The starting design is an 83-residue minibinder that lays its β-sheet against the ferredoxin-type protein NapG from Escherichia coli. Every structure and binding outcome here is computed, not measured.

Target sequence: SGVRLRPPGAINENAFASACVRCGQCVQACPYDTLKLATLASGLSAGTPYFVARDIPCEMCEDIPCAKVCPSGALDREIESIDDARMGLAVLVDQENCLNFQGLRCDVCYRECPKIDEAITLELERNTRTGKHARFLPTVHSDACTGCGKCEKVCVLEQPAIKVLPLSLAKGELGHHYRFGWLEGNNGKS

Starting design: QSLYEYFYDRRKELIENVKKGETLDLDGFTVTPYEDDDDDLYFLFINYKDDDDYDHGPRYMLFLRKKDDDDDDDYNMTLYENN

Here is the predicted structure of the unmutated complex.
Amino acid sequence: SGVRLRPPGAINENAFASACVRCGQCVQACPYDTLKLATLASGLSAGTPYFVARDIPCEMCEDIPCAKVCPSGALDREIESIDDARMGLAVLVDQENCLNFQGLRCDVCYRECPKIDEAITLELERNTRTGKHARFLPTVHSDACTGCGKCEKVCVLEQPAIKVLPLSLAKGELGHHYRFGWLEGNNGKS
Amino acid sequence: QSLYEYFYDRRKELIENVKKGETLDLDGFTVTPYEDDDDDLYFLFINYKDDDDYDHGPRYMLFLRKKDDDDDDDYNMTLYENN
Repeated sequence: SGVRLRPPGAINENAFASACVRCGQCVQACPYDTLKLATLASGLSAGTPYFVARDIPCEMCEDIPCAKVCPSGALDREIESIDDARMGLAVLVDQENCLNFQGLRCDVCYRECPKIDEAITLELERNTRTGKHARFLPTVHSDACTGCGKCEKVCVLEQPAIKVLPLSLAKGELGHHYRFGWLEGNNGKS
Repeated sequence: QSLYEYFYDRRKELIENVKKGETLDLDGFTVTPYEDDDDDLYFLFINYKDDDDYDHGPRYMLFLRKKDDDDDDDYNMTLYENN
């Protein structure tokens, strides 16, 4: 199991299950086996398309074949650029286990982001007591993140420290504001 | 007591409410659970009780993940503030 995300171009979740005709064409059109159809156990969402970032993330296809074959508009066929997709928002949900917050050097989520330096940056943090042992903290910028899930997929931890969350969350600029997480770690471990 | 410590001390009550899917009133906060994606990670949205006209989403987001160790009460917690 895992957080379920809608394909690129999906309309708001509150209307998605009503608009989707459950034809499965988007799943067949995806060249990477990313998309699955929800089972009967999903209740009202049964038969609708989704993916799980940790399983198989979205490859951000330029031609957006999944949206282009949608007959009902549940996936917006008129989406012009894959960069405009908002499948979800990557959030660093487990700072304590993130290797960079432990003082190690990891850049896998940063390097694998299709929108590197726009959707994700490595932000320098210096130890304020010594000026040594700098940490480079992965920071997601909500205005550029498409929610593709490659960062979650490639996280080296068994349970990823970065996860893509559905956009049904109300959004501020969460990627810019690690204030409490950073402050809570000032005694060596948060 | 920091805000981080305040929520950490109450983690069991918070998790119980996530499992029930119920909004919790907690010492001037309204805590709304968001869908639990697996057994190990809990998501919560937190507002001040008197801050109900906040237009940009929750004031705080809280993530709790159970540690893979022998202590049943031991969690990693991440707390974000929305500006």

Binder residues L41, F43 and F63 cover a largely nonpolar patch formed by target V91, V93, K163 and L165. Nearby, binder Y34 and F45 meet target L169, and binder M61 meets target L174. The binder's fifth strand runs along target residues 91–97, hydrogen-bonding through N76, T78 and Y80, while binder R65 forms a salt bridge with target D94. Each mutant is made from, and compared with, the best design so far, called the template. All changes are in the binder.

The Y4H/F63L/L79H mutant is predicted to be severely impaired in binding. In the template, F63 rests against target V91, V93 and L165, while Y4 and L79 only graze the target. Leucine may cover that patch less well than a ring, but the mutant cannot be placed reliably and the changes are not separated.

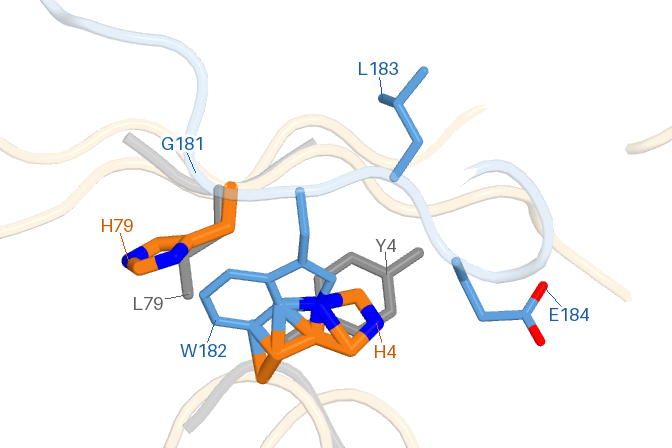
Y4H and L79H near target G181–E184, with the old binder laid onto the new pose, old side chains gray, new ones orange and target residues blue. Each close-up shows one of several predicted models, with close polar atoms joined by dashes; only those that persist from model to model count as bonds in the text.

For Y4D/Y80G/N83T, the prediction is weaker binding than the template. Y80 lies against target V91, L92 and Y178 and hydrogen-bonds to the L92 backbone and Q95; glycine keeps almost none of this. D4 gains a hydrogen bond to target W182, and T83 bonds to target H176 and H177, apparently without making up the loss.

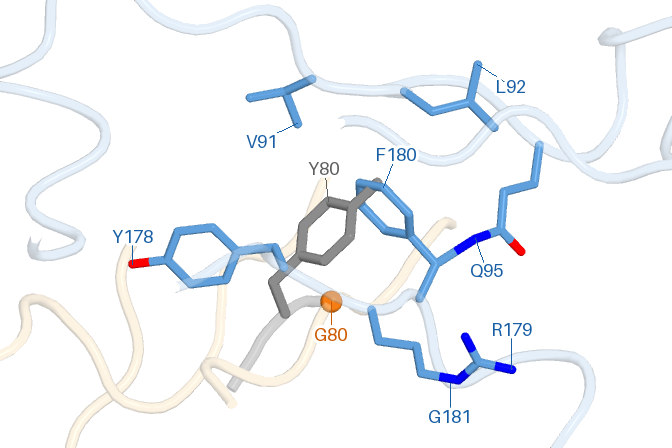
Y80G among target V91, L92, Q95 and Y178.

Once R65T/Y80F/N83L is in the sequence, affinity is expected to be far lower. No dependable pose emerges. Threonine cannot reproduce R65's salt bridge to target D94, and phenylalanine lacks Y80's hydrogen-bonding hydroxyl, so either loss could contribute. N83 has no lasting contact to lose.

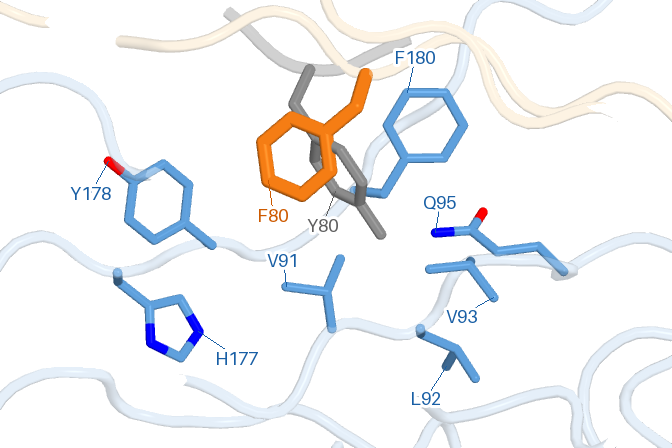
Y80F beside target V91, L92, Q95 and Y178.

If H56N/N76S/N83Q is made, predicted binding is much poorer. Of these positions, only N76 is well engaged, hydrogen-bonding to target D94 and N97. Serine may be too short to span those partners, although the mutant's placement is too uncertain to confirm it.

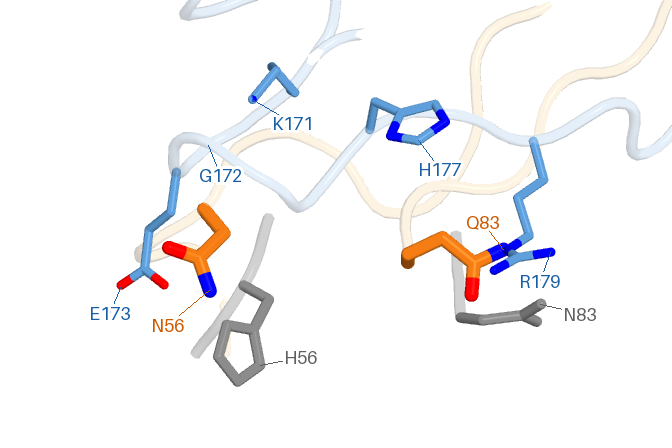
H56N and N83Q with target K171, G172, E173, H177 and R179.

D39P/N76S/T78N renders the binder less potent in the prediction, with no trustworthy pose. Besides shortening N76, it replaces T78, which hydrogen-bonds to the backbone of target V93 and Q95. Disturbing this polar seam is a plausible cause, though proline could also reshape the loop at position 39.

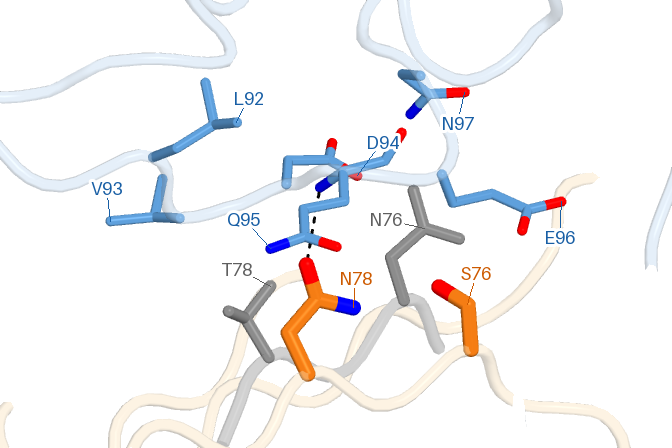
T78N and N76S along target L92–N97.

If the binder is changed by R65Y, it is expected to bind far less strongly. Arginine pairs with target D94 and hydrogen-bonds to the backbone of target Q159 and P160. With tyrosine, no convincing complex is found. This single change isolates position 65 and suggests that the site needs a long, positive hydrogen-bond donor.

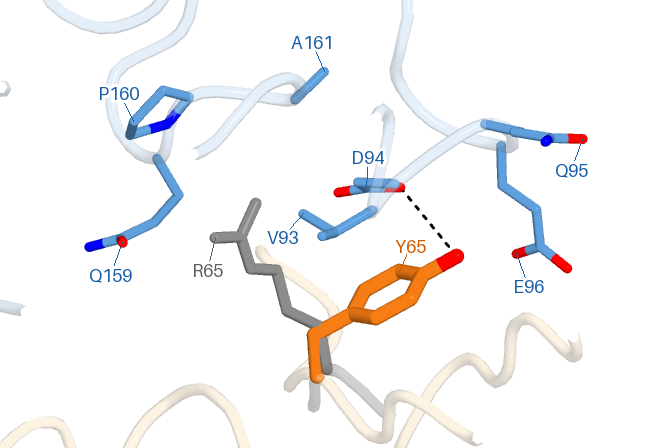
R65Y with target D94, Q159 and P160.

In modelled binding, the Y4H/T78M/Y80N mutant is impaired. Methionine lacks the hydroxyl that T78 offers the target backbone, and asparagine lacks the ring that Y80 sets against target V91, L92 and Y178. Either could loosen the fifth strand, but there is no reliable pose to inspect.

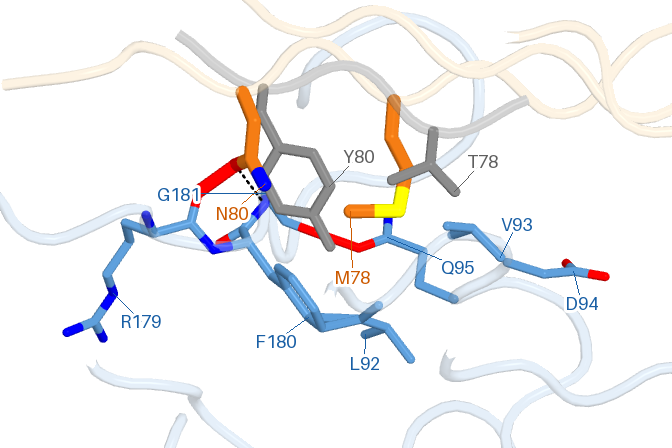
Y80N and T78M near target L92–Q95 and R179–G181.

The computed call on Y34L/D37L/D38Y is weakened binding. Y34 leans on target L169, while D37 and D38 brush the target's N-terminus. Losing the ring, or making an acidic loop more hydrophobic, might be responsible; the mutant's position is too doubtful to tell.

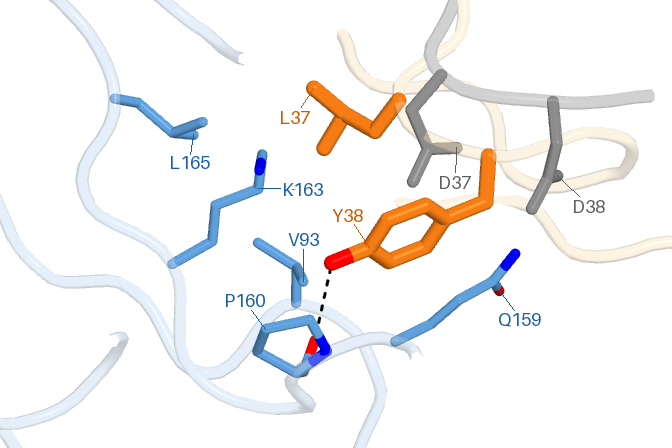
D38Y and D37L near target Q159, P160 and K163, with the old binder laid onto the new pose.

With D40N in the sequence, predicted affinity is lower. D40 only skims target Q159, and N40 holds no stable contact, so the local contacts explain little. The binder shifts, however, and L41 and F63 lose nonpolar contacts with the target. The loop's charge may help position the sheet.

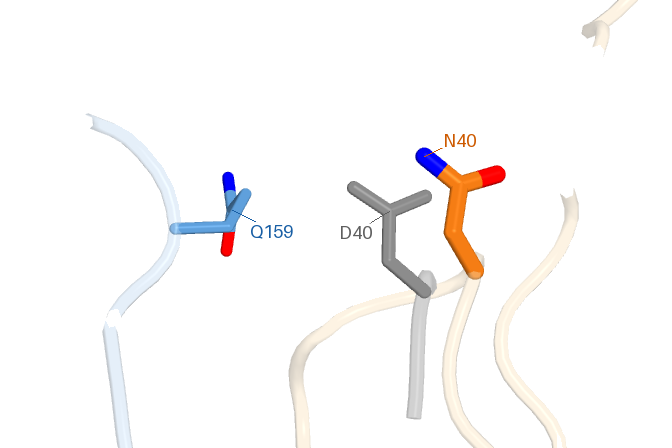
D40N beside target Q159.

If Y4R is made, binding is predicted to be better. Tyrosine, on the binder's first helix, hardly reaches target E96, whereas arginine forms a salt bridge with it. A long, positive side chain suits this acidic neighbor, which probably explains the gain. Y4R enters the template.

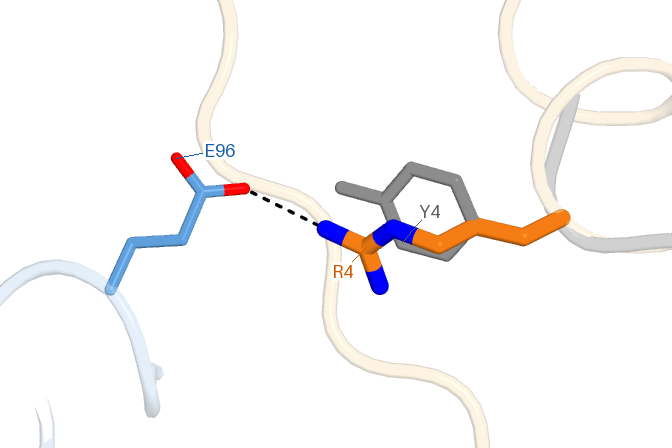
Y4R and target E96, with the old binder laid onto the new pose.

R4K/D37Q/M77H leaves predicted binding about where it is. Lysine does not keep the salt bridge to target E96, but H77 preserves the backbone hydrogen bond to that residue. The pose shifts and binder D38 pairs with target K163, perhaps offsetting the loss. The template is kept.

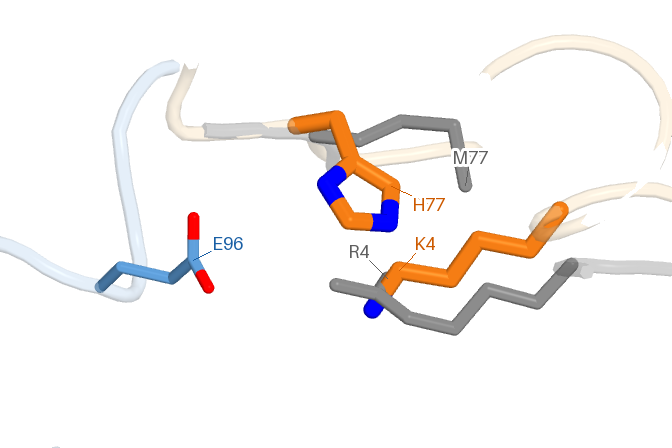
R4K and M77H with target E96.

Changed by H56N/M77I/N82R, the binder is expected to bind about as strongly. N56 gains a hydrogen bond to target H176, R82 settles against target Y178, and I77 retains the backbone bond. In the shifted pose, Y80 loses its hydrogen bond to target Q95, so gains and losses may cancel. This mutant is not adopted.

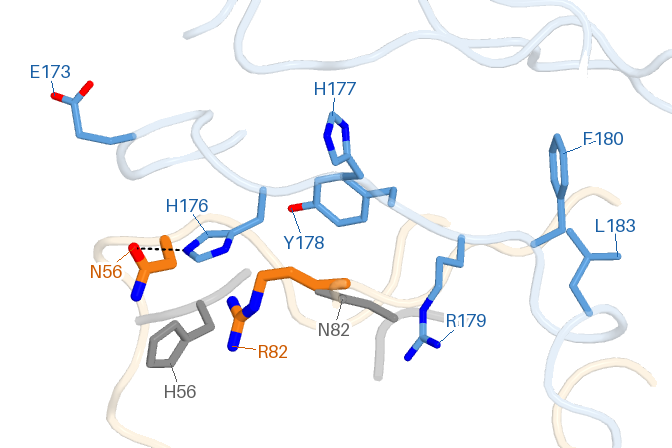
H56N and N82R near target H176, H177 and Y178.

For the F45V/P58F/T78M mutant, computed binding is greatly impaired, and no pose is credible. Valine shrinks the side chain that meets target L169, phenylalanine replaces a loop proline near that same residue, and methionine removes T78's hydroxyl. Any of these could contribute.

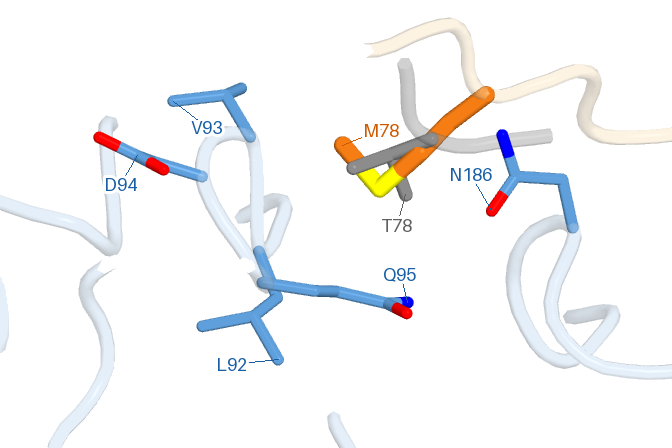
T78M beside target L92–Q95 and N186.

For L41Q/R59V/R65L, the predicted result is weakened binding. The binder sits differently, with V59 against target L165. Q41 gives up leucine's contacts with target V93 and K163, and L65 keeps none of arginine's bonds. The result fits a need for arginine at 65, though the polar residue at 41 may also cost.

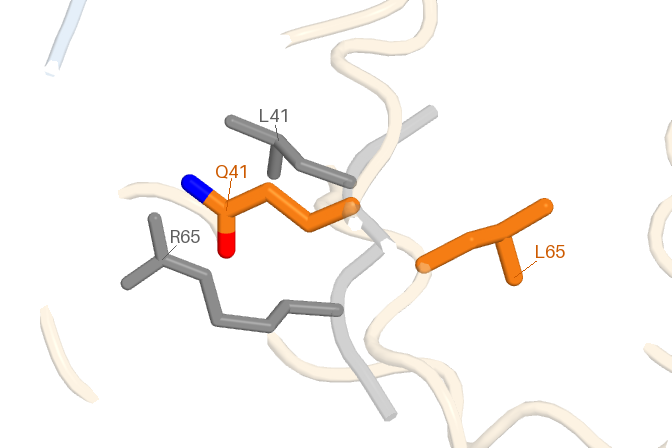
R65L and L41Q, with the old binder laid onto the new pose and no target residue near enough to draw.

Once M77F is in place, modelled affinity is lower. The backbone hydrogen bond from position 77 to target E96 fades to a glancing contact, and T78 loses its bond to target V93 as the binder shifts. In this template, the ring seems to unsettle the fifth strand.

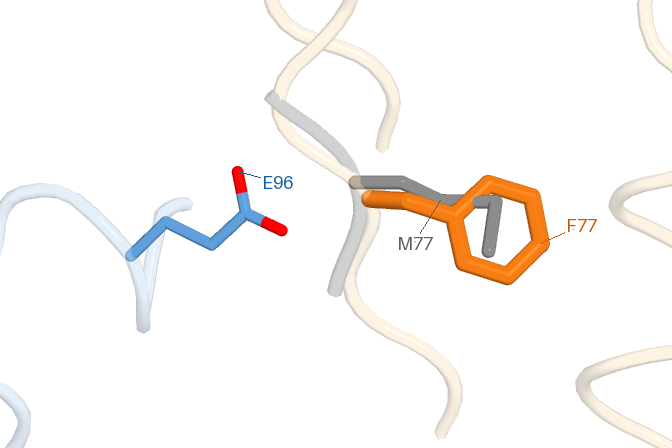
M77F next to target E96.

If L3P/D55K/H56N is made, the prediction is better binding. N56 gains a backbone hydrogen bond to target H177, while P3 has no steady contact and K55 merely grazes target G172. H56N also appears in mutants that do not improve, so it cannot take the credit alone. All three changes join Y4R in the template.

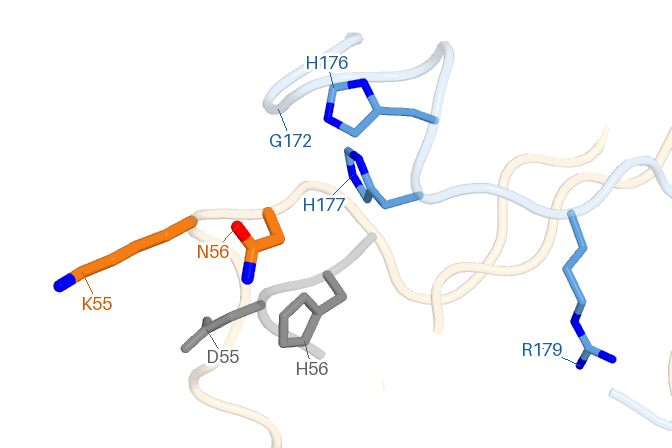
H56N and D55K with target G172, H176, H177 and R179.

P3L/T30I/T78N makes the design a far weaker binder in the prediction. N78 keeps the bond to the target V93 backbone and bonds to target Q95 and E96, but the pose moves: R65 loses target Q159, and N76 its bond to target N97. Asparagine may displace its neighbors, although positions 3 and 30 could act through the fold.

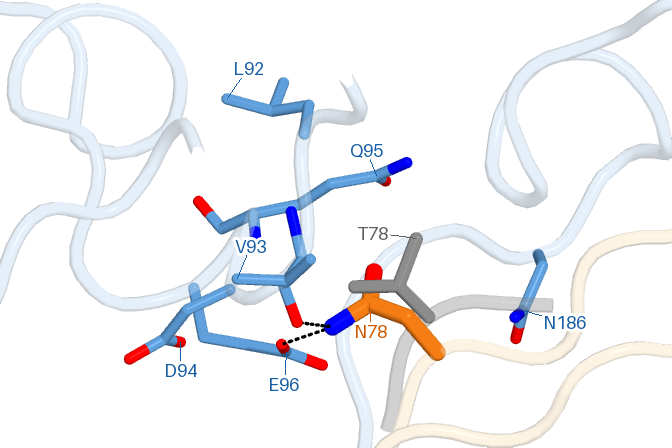
T78N along target L92–E96.

With the change I15V/Y34F/D40N, the binder is expected to bind less strongly. F34 keeps target L169 and adds target V3, and position 15 has no regular contact. N40 loses aspartate's hydrogen bond to target Q159. Since D40N alone is also unfavorable, it is the likeliest cause.

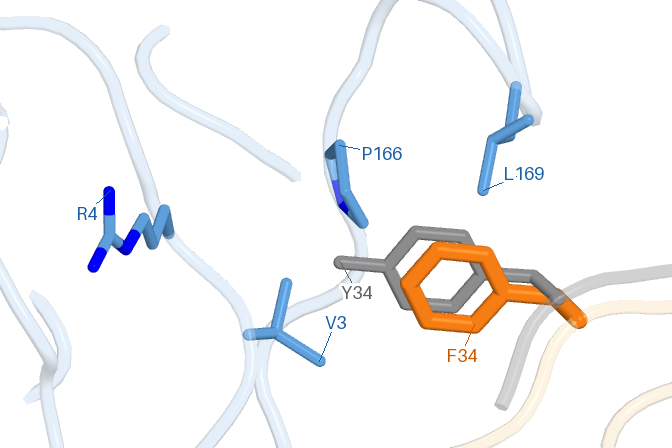
Y34F with target V3, R4, P166 and L169.

The Y34F/L44F/M77F mutant shows improved predicted binding and becomes the template. F34 still meets target L169, F44 makes no lasting contact, and F77 this time keeps the backbone bond to target E96. Binder F43 gains target L169 and binder F45 gains target L165, although binder R4 loses its salt bridge. M77F alone is unfavorable in an earlier template, so the surrounding changes may help accommodate the ring.

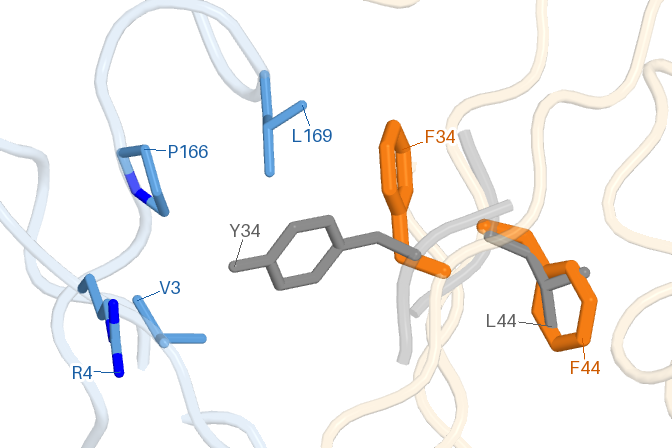
Y34F and L44F with target V3, R4, P166 and L169.

The best design is therefore L3P/Y4R/Y34F/L44F/D55K/H56N/M77F. It is predicted to bind far better than the start, with moderate confidence in the modelled interface.

Final design: QSPREYFYDRRKELIENVKKGETLDLDGFTVTPFEDDDDDLYFFFINYKDDDDYKNGPRYMLFLRKKDDDDDDDYNFTLYENN

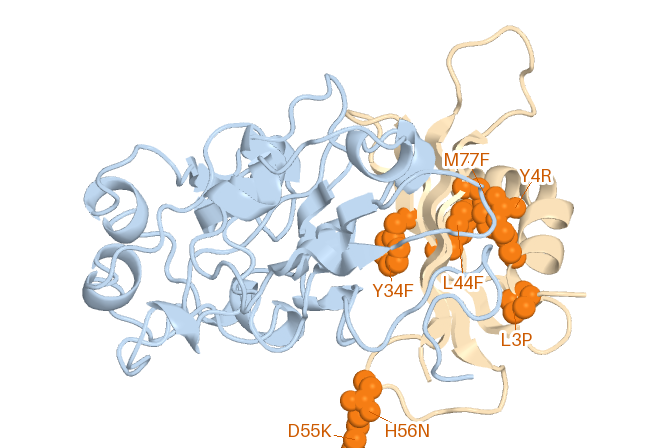
The whole final complex, with the target pale blue, the binder pale orange and side chains that differ from the start as orange spheres.

The predictions favor a hydrophobic sheet face bordered by well-placed polar groups. Binder L41, F43, F45, M61 and F63 cover target V91, V93, L165, L169 and L174, with either tyrosine or phenylalanine at binder position 34. Arginine at 65, linking target D94 to the Q159–P160 backbone, is the clearest requirement. The fifth strand appears to want an amide at 76, threonine at 78 and tyrosine at 80, though that evidence comes from combined changes. Aspartate is favored at 40, as is a positive side chain near target E96, supplied first by binder R4 and in the final pose by K67.

The predictions argue against replacing R65, neutralizing D40 and, less directly, trimming the sheet's aromatics or altering N76, T78 or Y80. Position 77 bonds through its backbone and accepts several side chains, but phenylalanine there depends on context. New contacts with the target's C-terminal tail do not appear to repay a loosened hold on target residues 91–97.